# Substitutions in a minibinder against a DUF934 protein

The target was a DUF934 domain-containing protein from a Gammaproteobacteria bacterium.

Target sequence: MSTLIKDNKLTEDPFTRIGVDDAIPAQGAVLVPLATWQDHREKLLRRGEPVGVWLKSDEHPEIIAGDVNHLQLIALEFPTFRDGRGYSYARLVRERYGFEGELRAVGDVLLEQLHYMGRVGFNAFEVDSEDALAELEIAARDFSVWYQPSADGRASSAQLRTELKRHG

Starting binder sequence: SMEELKELLRELEELEAEAEELNPKLENIVFIAIILVEKLMKSDVSEEEYETKLERLRNVYNHLKAAVEAMKAAQ

This is the structural model for those sequences.
């Protein structure tokens, strides 16, 4: 089950996500693939209900640049955490296309990257709760081992000072 | 129990405030732990799954607290 974090709060997701072959709901907030937006834009707008578009990492946001004022949600997919295109897309969406709605990171989203994602324009993050807990357990153990003093204490203190300088 | 989870939430919130002054990656990790505790509070899971997740989150807190204490000692 996924967990939505929006504006630094645990948030219930009001959007129903549909696939390319799914019927468009008559009512309610809907999150659609790019192809569905392109094929059914006027139908989606006539509903008078909130609409969002899900962009894959190979679907450049310029395609919807003229539509951002009609959208309440843009979701940018990270197929792997190593795919950096979503960061550039977020900057374009905010800075160039002027989108002021919810910009959501979805897919393979690393917890340690949330701060940086916020800086490039994301205000919402979708994470799987079990994946998040497992990743959190790994990160917490790594922090405690890396920073925890040994019986002699010295190596850990040196590592801590080095790590703080890199993060500053 | 719900009381144990509320205590853990309070402890994590205190830890987040401390982490804010130390390391943004650590603060972010503590923030996510808070979110997962809140999620568990609202969840409809079995008592067994609840107790397992509570124990896992308590262990996360213990590791994060140790990291915060080590960073404070290095100042």
């Amino acid at each position: 089950m996924s967990t939505l974090i929006k504006d630094n709060k645990l948030t219930e997701d009001p959007f129903t996500r549909i696939g390319v072959d799914d019927a468009i709901p008559a009512q309610g907030a809907v999150l659609v693939p790019l192809a569905t937006w392109q094929d059914h834009r006027e139908k989606l707008l006539r509903r008078g209900e909130p609409v969002g578009v899900w962009l894959k990492s190979d679907e450049h946001p310029e395609i919807i640049a003229g539509d951002v004022n009609h959208l309440q949600l843009i979701a940018l997919e990270f197929p792997t955490f190593r795919d950096g295109r979503g960061y550039s897309y977020a900057r374009l969406v905010r800075e160039r296309y002027g989108f002021e709605g919810e910009l959501r990171a979805v897919g393979d989203v690393l917890l340690e990257q949330l701060h940086y994602m916020g800086r490039v324009g994301f205000n919402a993050f979708e994470v799987d709760s079990e994946d998040a807990l497992a990743e959190l357990e790994i990160a917490a153990r790594d922090f405690s081992v890396w920073y925890q003093p040994s019986a002699d204490g010295r190596a850990s203190s040196a590592q801590l000072r080095t790590e703080l300088k890199r993060h500053g | 129990s719900m009381e144990e989870l509320k205590e853990l939430l309070r402890e994590l919130e205190e830890l987040e405030a401390e982490a804010e002054e130390l390391n943004p990656k650590l603060e972010n990790i503590v923030f996510i732990a808070i979110i997962l505790v809140e999620k568990l509070m609202k969840s409809d899971v079995s008592e067994e799954e609840y107790e397992t997740k509570l124990e896992r989150l308590r262990n996360v807190y213990n590791h994060l607290k140790a990291a915060v204490e080590a960073m404070k000692a290095a100042q």

All structures, and all effects of substitutions on binding, were computed rather than measured.

## Trial 1: Position 32

Changing binder Ile32 to Tyr lowered predicted affinity, so the starting design remained the current lead. From the binder's second helix, isoleucine had contacted target Leu111, Leu114 and Leu136. Tyrosine lost Leu136, and binder Asn28 lost its hydrogen bond to the target's Leu111 backbone. Although binder Ile29 gained target Phe143, the ring apparently fitted this leucine patch poorly in these surroundings.

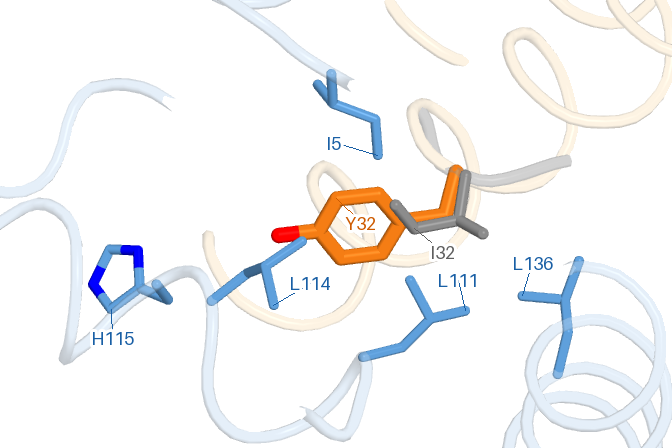
Ile32 to Tyr is shown near target Leu111, Leu114 and Leu136, with the old side chain gray, the new one orange and target residues blue. Throughout, dashed lines are the polar contacts of just the one model drawn; the discussion ignores those that don't recur across predictions.

## Trial 2: Positions 26, 31 and 71

Together, Leu26 to Met, Phe31 to Tyr and Met71 to Tyr gave much lower predicted affinity and were discarded. On the second helix, Met26 added contact with target Tyr147, while Tyr31 hydrogen-bonded to target Asn8 but left Ile5. On the third, Tyr71 lost target Phe143. The lost nonpolar contacts may have outweighed the new interactions, but no single substitution could be blamed.

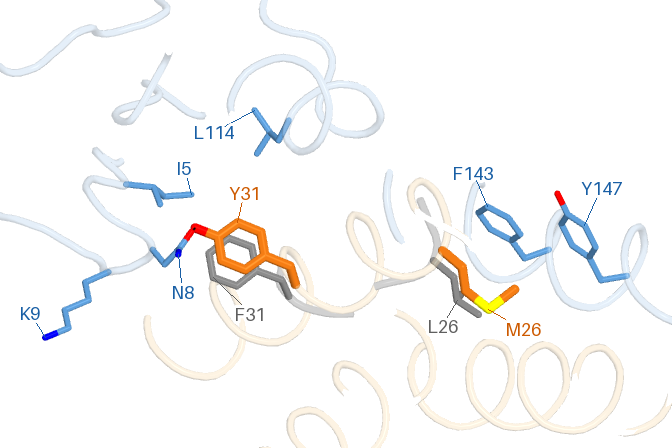
Phe31 to Tyr and Leu26 to Met are shown with target Ile5, Asn8, Phe143 and Tyr147.

## Trial 3: Positions 32, 36 and 56

Ile32 to Val, Leu36 to Gln and Arg56 to Phe sharply lowered predicted affinity and were dropped. The variant could not be placed reliably on the target. In the current lead, Ile32 and Leu36 covered nonpolar target residues, while Arg56, on the third helix, formed salt bridges with target Glu130 and Glu137. Phenylalanine could not supply that charge, and the other substitutions probably weakened hydrophobic packing.

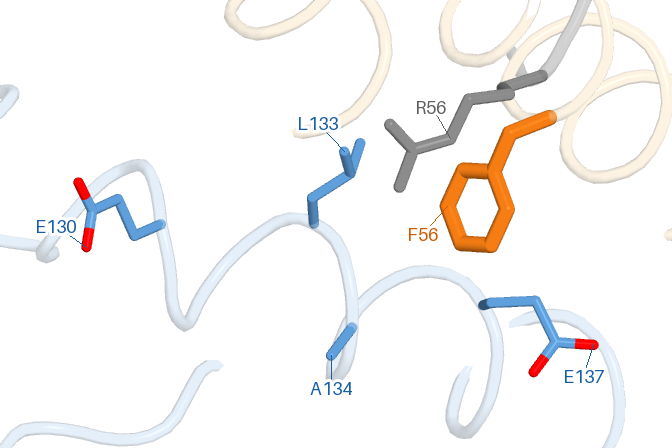
Arg56 to Phe is shown with target Glu130, Leu133 and Glu137.

## Trial 4: Positions 28, 59 and 63

With Asn28 to Gln, Asn59 to Thr and His63 to Lys, predicted affinity was higher, and this variant became the current lead. Gln28 lay against target His115 instead of bonding to the Leu111 backbone. Lys63 retained target Ala140 but gave up Arg141 and Ser144, and position 59 made no lasting contact in either form. Elsewhere, binder Lys39 gained a hydrogen bond to the target's Ser2 backbone, and binder Lys42 met target Leu10. These mixed changes did not reveal which substitution helped.

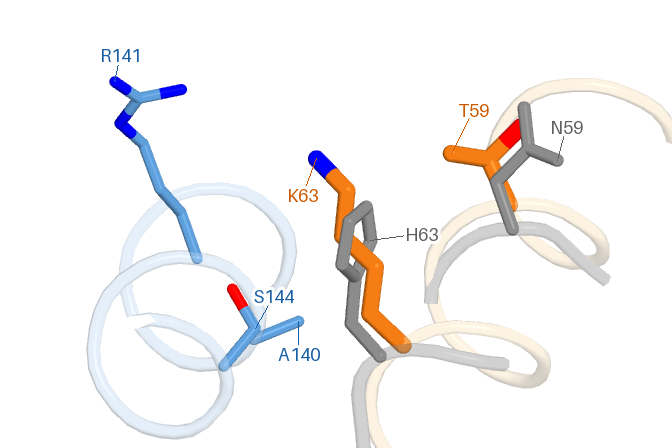
His63 to Lys and Asn59 to Thr are shown with target Ala140, Arg141 and Ser144.

## Trial 5: Position 38

Glu38 to Gln left predicted affinity essentially unchanged and was not adopted. Both side chains only grazed target Leu10 from the second helix, suggesting that the negative charge mattered little there.

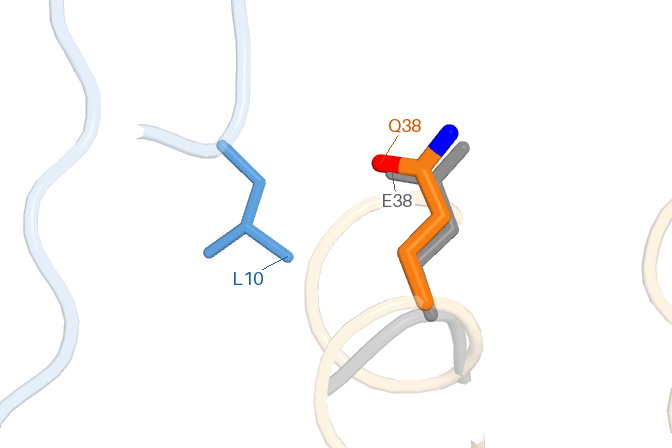
Glu38 to Gln is shown beside target Leu10.

## Trial 6: Position 36

Leu36 to Asn made predicted affinity far lower, and leucine was retained. It had nestled against target Ala132, Leu133 and Leu136, whereas asparagine lost Leu133. The binder's Lys39 hydrogen bond and its Arg56 salt bridge to target Glu130 also disappeared. Burying an amide without polar partners is costly, which probably made asparagine a poor match for this hydrophobic surface.

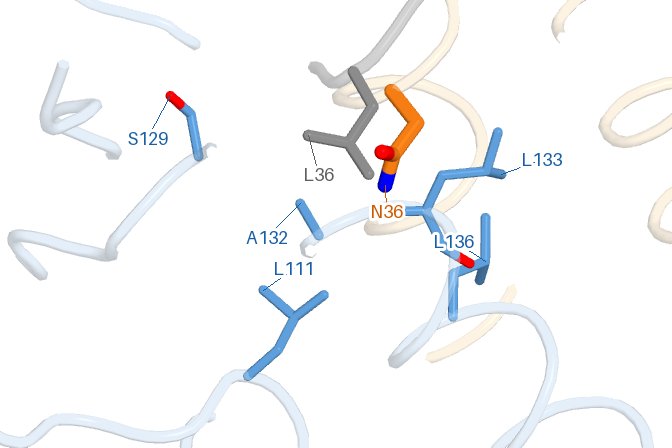
Leu36 to Asn is shown with target Ala132, Leu133 and Leu136.

## Trial 7: Positions 3 and 29

Pairing Glu3 to Ala with Ile29 to Tyr gave higher predicted affinity, and both entered the current lead. Position 3, on the first helix, had no consistent target contact before or after. Tyr29 kept isoleucine's contacts with target Leu136 and Ala139 and extended to Phe143. Binder Gln28 gained a hydrogen bond to the target's Leu111 backbone, while binder Ile32 lost target Leu136. Added aromatic packing was a plausible cause, though neither substitution was tested alone.

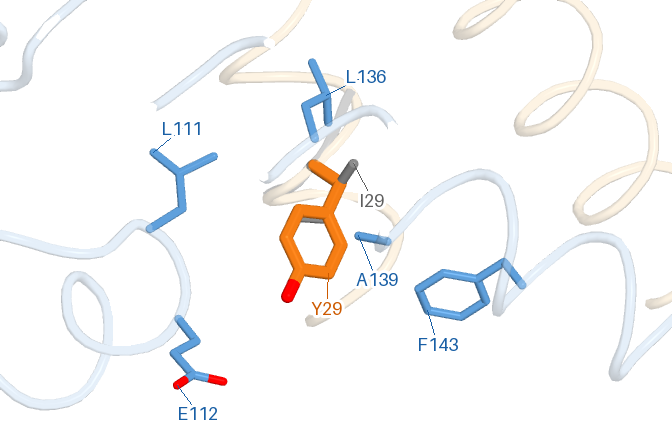
Ile29 to Tyr is shown with target Leu136, Ala139 and Phe143.

## Trial 8: Position 60

After Val60 to Tyr, predicted affinity was much lower, so valine stayed. This third-helix residue had rested against target Leu136 and Glu137. Tyrosine instead met target Ala140, which binder Leu64 no longer touched, and binder Arg56 stopped packing against target Glu137. The ring was probably too large for the space valine had filled.

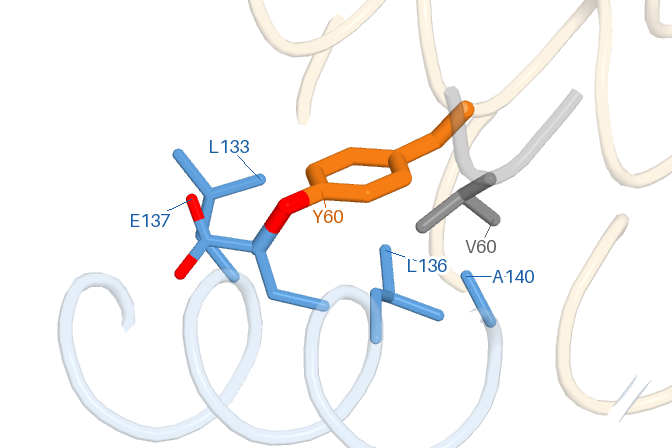
Val60 to Tyr is shown with target Leu136, Glu137 and Ala140.

## Trial 9: Positions 28 and 38

Gln28 to Glu and Glu38 to Thr greatly lowered predicted affinity and were rejected. Thr38 made closer contact with target Leu10, but Glu28 lost the hydrogen bond to the target's Leu111 backbone and only skimmed that region. Unlike glutamine, a charged glutamate side chain cannot donate a hydrogen bond, and it resists leaving water. This may have contributed, but the two effects were not separated.

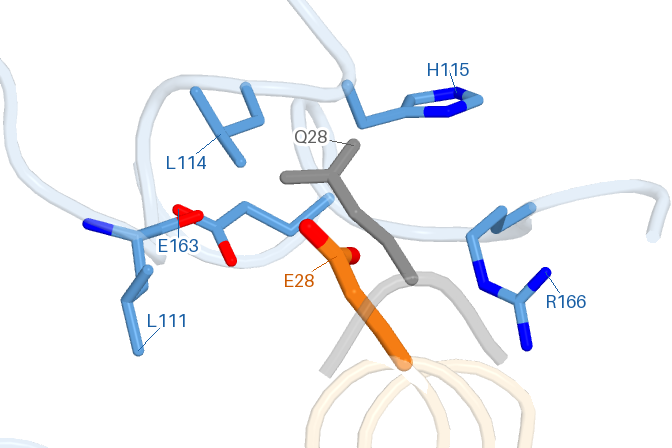
Gln28 to Glu is shown with target Leu111, Leu114 and His115.

## Trial 10: Position 38

Glu38 to Trp produced far lower predicted affinity and was set aside. Tryptophan settled against target Leu10, which glutamate had only brushed, while binder Lys39 lost its own contact there. The bulky ring may have displaced a more useful neighbor.

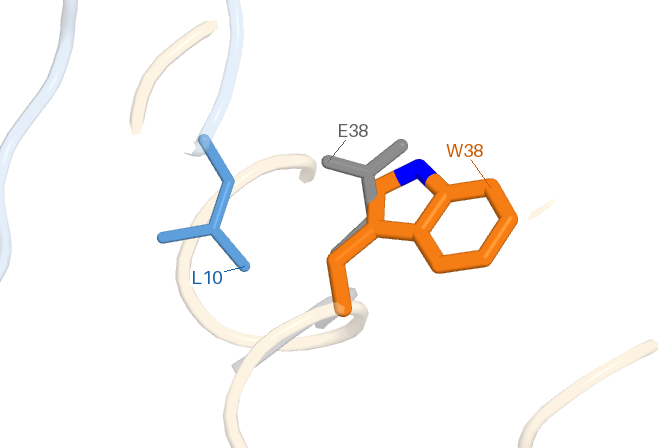
Glu38 to Trp is shown beside target Leu10.

## Trial 11: Positions 36, 38 and 56

With Leu36 to Phe, Glu38 to Leu and Arg56 to Lys, predicted affinity stayed about the same, and the current lead stood. Phe36 kept target Ala132 and Leu133 and added Ser129, while Leu38 remained peripheral. Lys56 lacked arginine's salt bridges, but binder Lys53 formed one with target Glu130. Keeping position 36 hydrophobic and pairing a neighboring charge may have offset the losses.

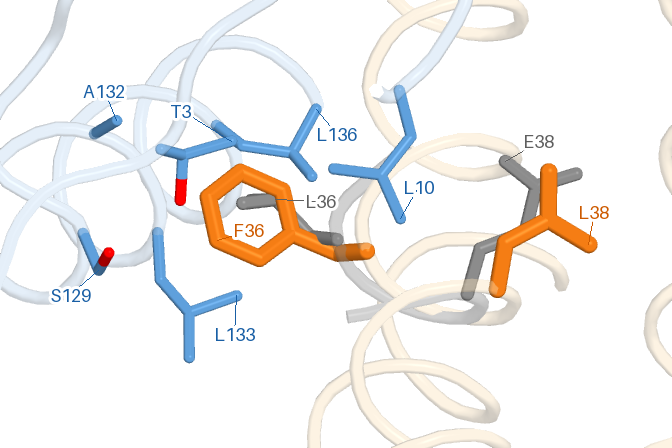
Leu36 to Phe and Glu38 to Leu are shown with target Leu10, Ser129, Ala132 and Leu133.

## Trial 12: Positions 36 and 57

Leu36 to Lys combined with Leu57 to Ala gave much lower predicted affinity, and neither was kept. No dependable model of the complex emerged. Both leucines had contacted target Leu133, so charging one position and shortening the other probably undermined the same hydrophobic patch.

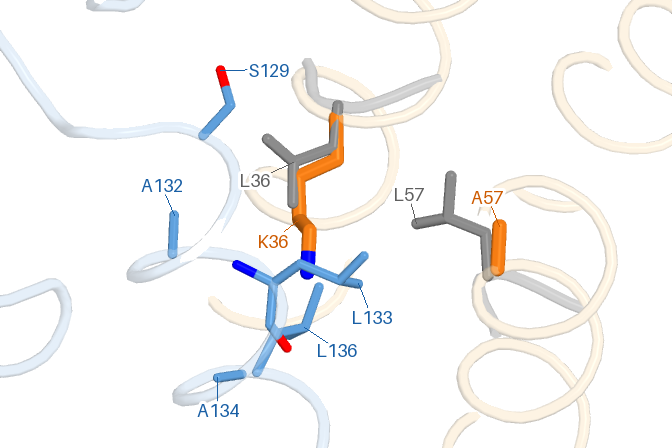
Leu36 to Lys and Leu57 to Ala are superimposed on the earlier design's pose, near target Ala132 and Leu133.

## Trial 13: Positions 33, 35 and 56

Ala33 to Trp, Ile35 to Tyr and Arg56 to Val lowered predicted affinity steeply and were discarded. The variant's placement was too uncertain to assign contacts. Previously, Ala33 had lightly touched target Leu136, and Ile35 had covered target Ile5, Lys9 and Leu10. Crowding by the large rings and removal of the Arg56 salt bridges were both possible causes.

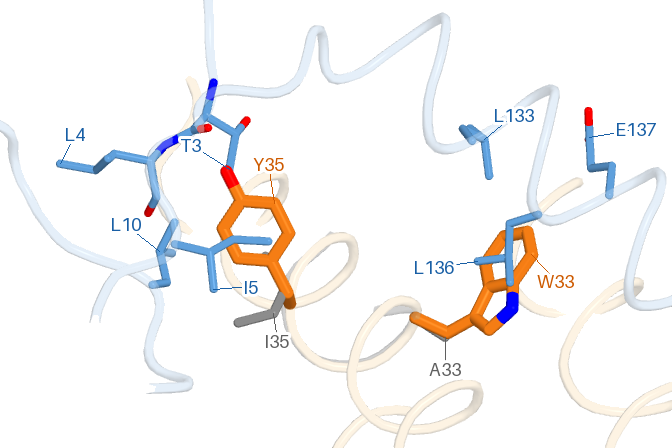
Ile35 to Tyr and Ala33 to Trp are superimposed on the earlier design's pose, near target Ile5, Leu10 and Leu136.

## Trial 14: Positions 31, 63 and 66

Phe31 to Asn, Lys63 to Glu and Ala66 to Ile left predicted affinity similar and were not carried forward. Asn31 lost target Ile5 but hydrogen-bonded to the Asn8 backbone. Glu63 formed salt bridges with target Arg141 and Arg161 and a hydrogen bond with Ser144, while position 66 switched from target Gln148 to Ser144. The new polar interactions may have only repaid the lost contacts and the cost of shedding water.

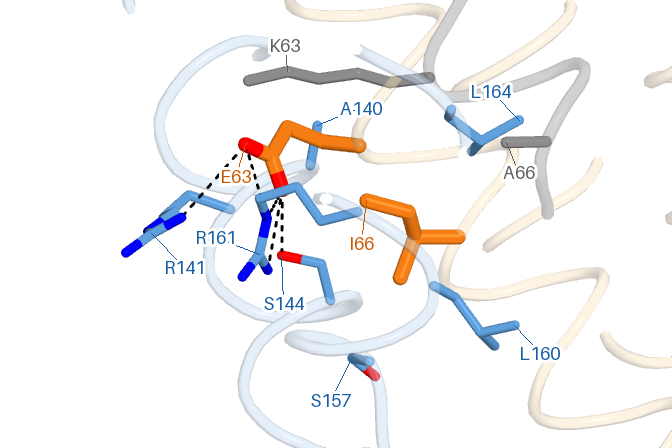
Lys63 to Glu and Ala66 to Ile are shown with target Arg141, Ser144 and Arg161.

## Trial 15: Positions 36 and 67

For Leu36 to Tyr with Ala67 to Tyr, predicted affinity was far lower, and the current lead was kept. Both tyrosines hydrogen-bonded to the target backbone, Tyr36 at Ser129 and Tyr67 at Ala140 and Phe143. However, the binder shifted, and its Leu26 and Tyr29 lost target Phe143. Since a ring at position 36 had been tolerated in trial 11, bulk at position 67 was the likelier cause, though this was unproven.

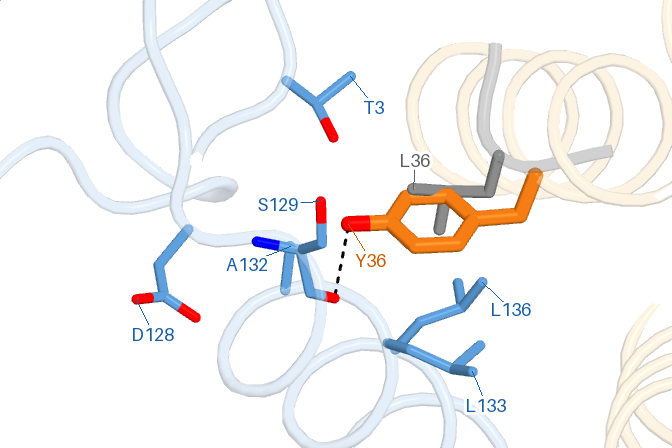
Leu36 to Tyr is shown with target Ser129, Ala132 and Leu133.

## Trial 16: Position 32

Ile32 to Tyr, the substitution from trial 1, now gave higher predicted affinity and joined the current lead. Isoleucine had by this stage contacted only target Leu111, and tyrosine added Leu114. Binder Gln28 lost its bond to the target's Leu111 backbone, and binder Met71 lost target Phe143.

Tyrosine reached the same leucines in both trials, but what it replaced differed. In trial 1 it sacrificed a contact with target Leu136, whereas here it extended the packing. The intervening substitutions, perhaps nearby Tyr29, had apparently changed what suited this position.

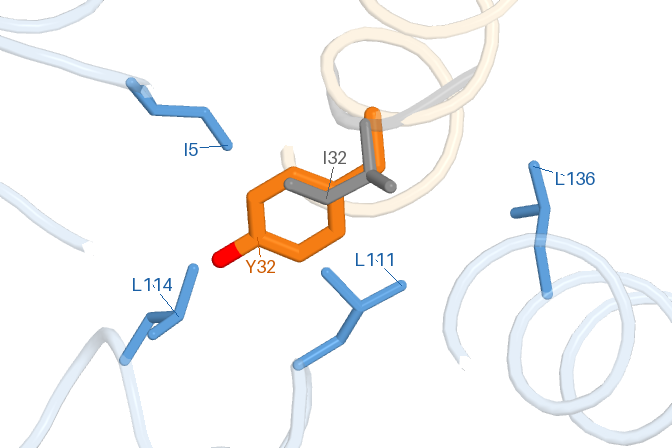
Ile32 to Tyr is shown with target Leu111, Leu114 and Leu136.

## Trial 17: Position 63

Lys63 to Tyr made no appreciable difference to predicted affinity, and lysine was retained. Tyrosine preserved contact with target Ala140 and Arg141 and added Ser144, suggesting that this position accepted varied chemistry.

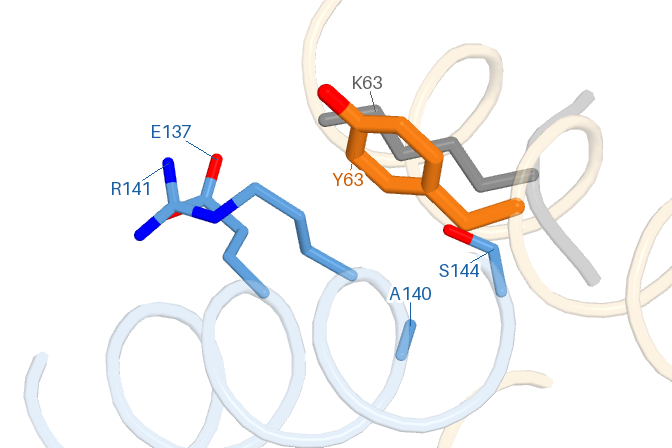
Lys63 to Tyr is shown with target Ala140, Arg141 and Ser144.

## The final design and what the predictions favored

The best design came from trial 16 and had far higher predicted affinity than the start, with a confidently modelled interface. It carried Glu3 to Ala, Asn28 to Gln, Ile29 to Tyr, Ile32 to Tyr, Asn59 to Thr and His63 to Lys.

Final binder sequence: SMAELKELLRELEELEAEAEELNPKLEQYVFYAIILVEKLMKSDVSEEEYETKLERLRTVYNKLKAAVEAMKAAQ

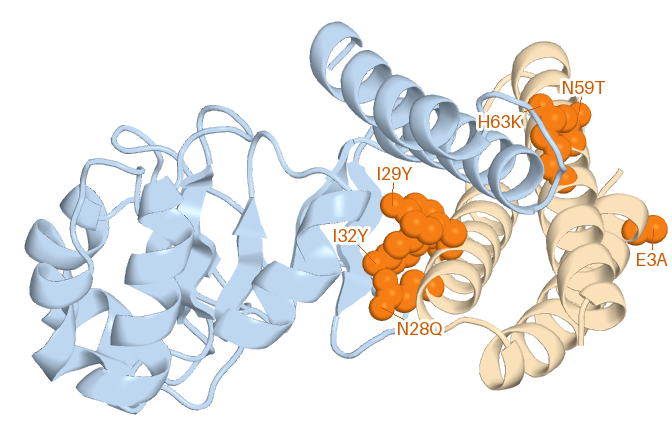
The final complex is shown with the target pale blue, the binder pale orange and side chains that differ from the start as orange spheres.

The predictions favored a largely hydrophobic face on the binder's second and third helices. Tyr29 spanned target Leu136, Ala139 and Phe143, while Tyr32 covered target Leu111 and Leu114 but helped only in the later background. Position 36 called for a nonpolar side chain, leucine or possibly phenylalanine, against target Ala132 and Leu133. Binder Phe31 and Ile35 covered the target's N-terminal segment, and binder Leu26 and Leu57 met target Phe143 and Leu133 respectively, though none of these four was varied alone.

Around this face, the favored design hydrogen-bonded Gln28 to target His115 and Lys39 to the target's Ser2 backbone, and paired positively charged Arg56 with target Glu130 and Glu137. Position 63 was permissive. The clearest things to avoid were a small polar residue at 36 and bulky rings at 38 or in place of compact Val60. Combined substitutions also cautioned against a negative charge at 28, a nonpolar residue at 56 and a large one at 67.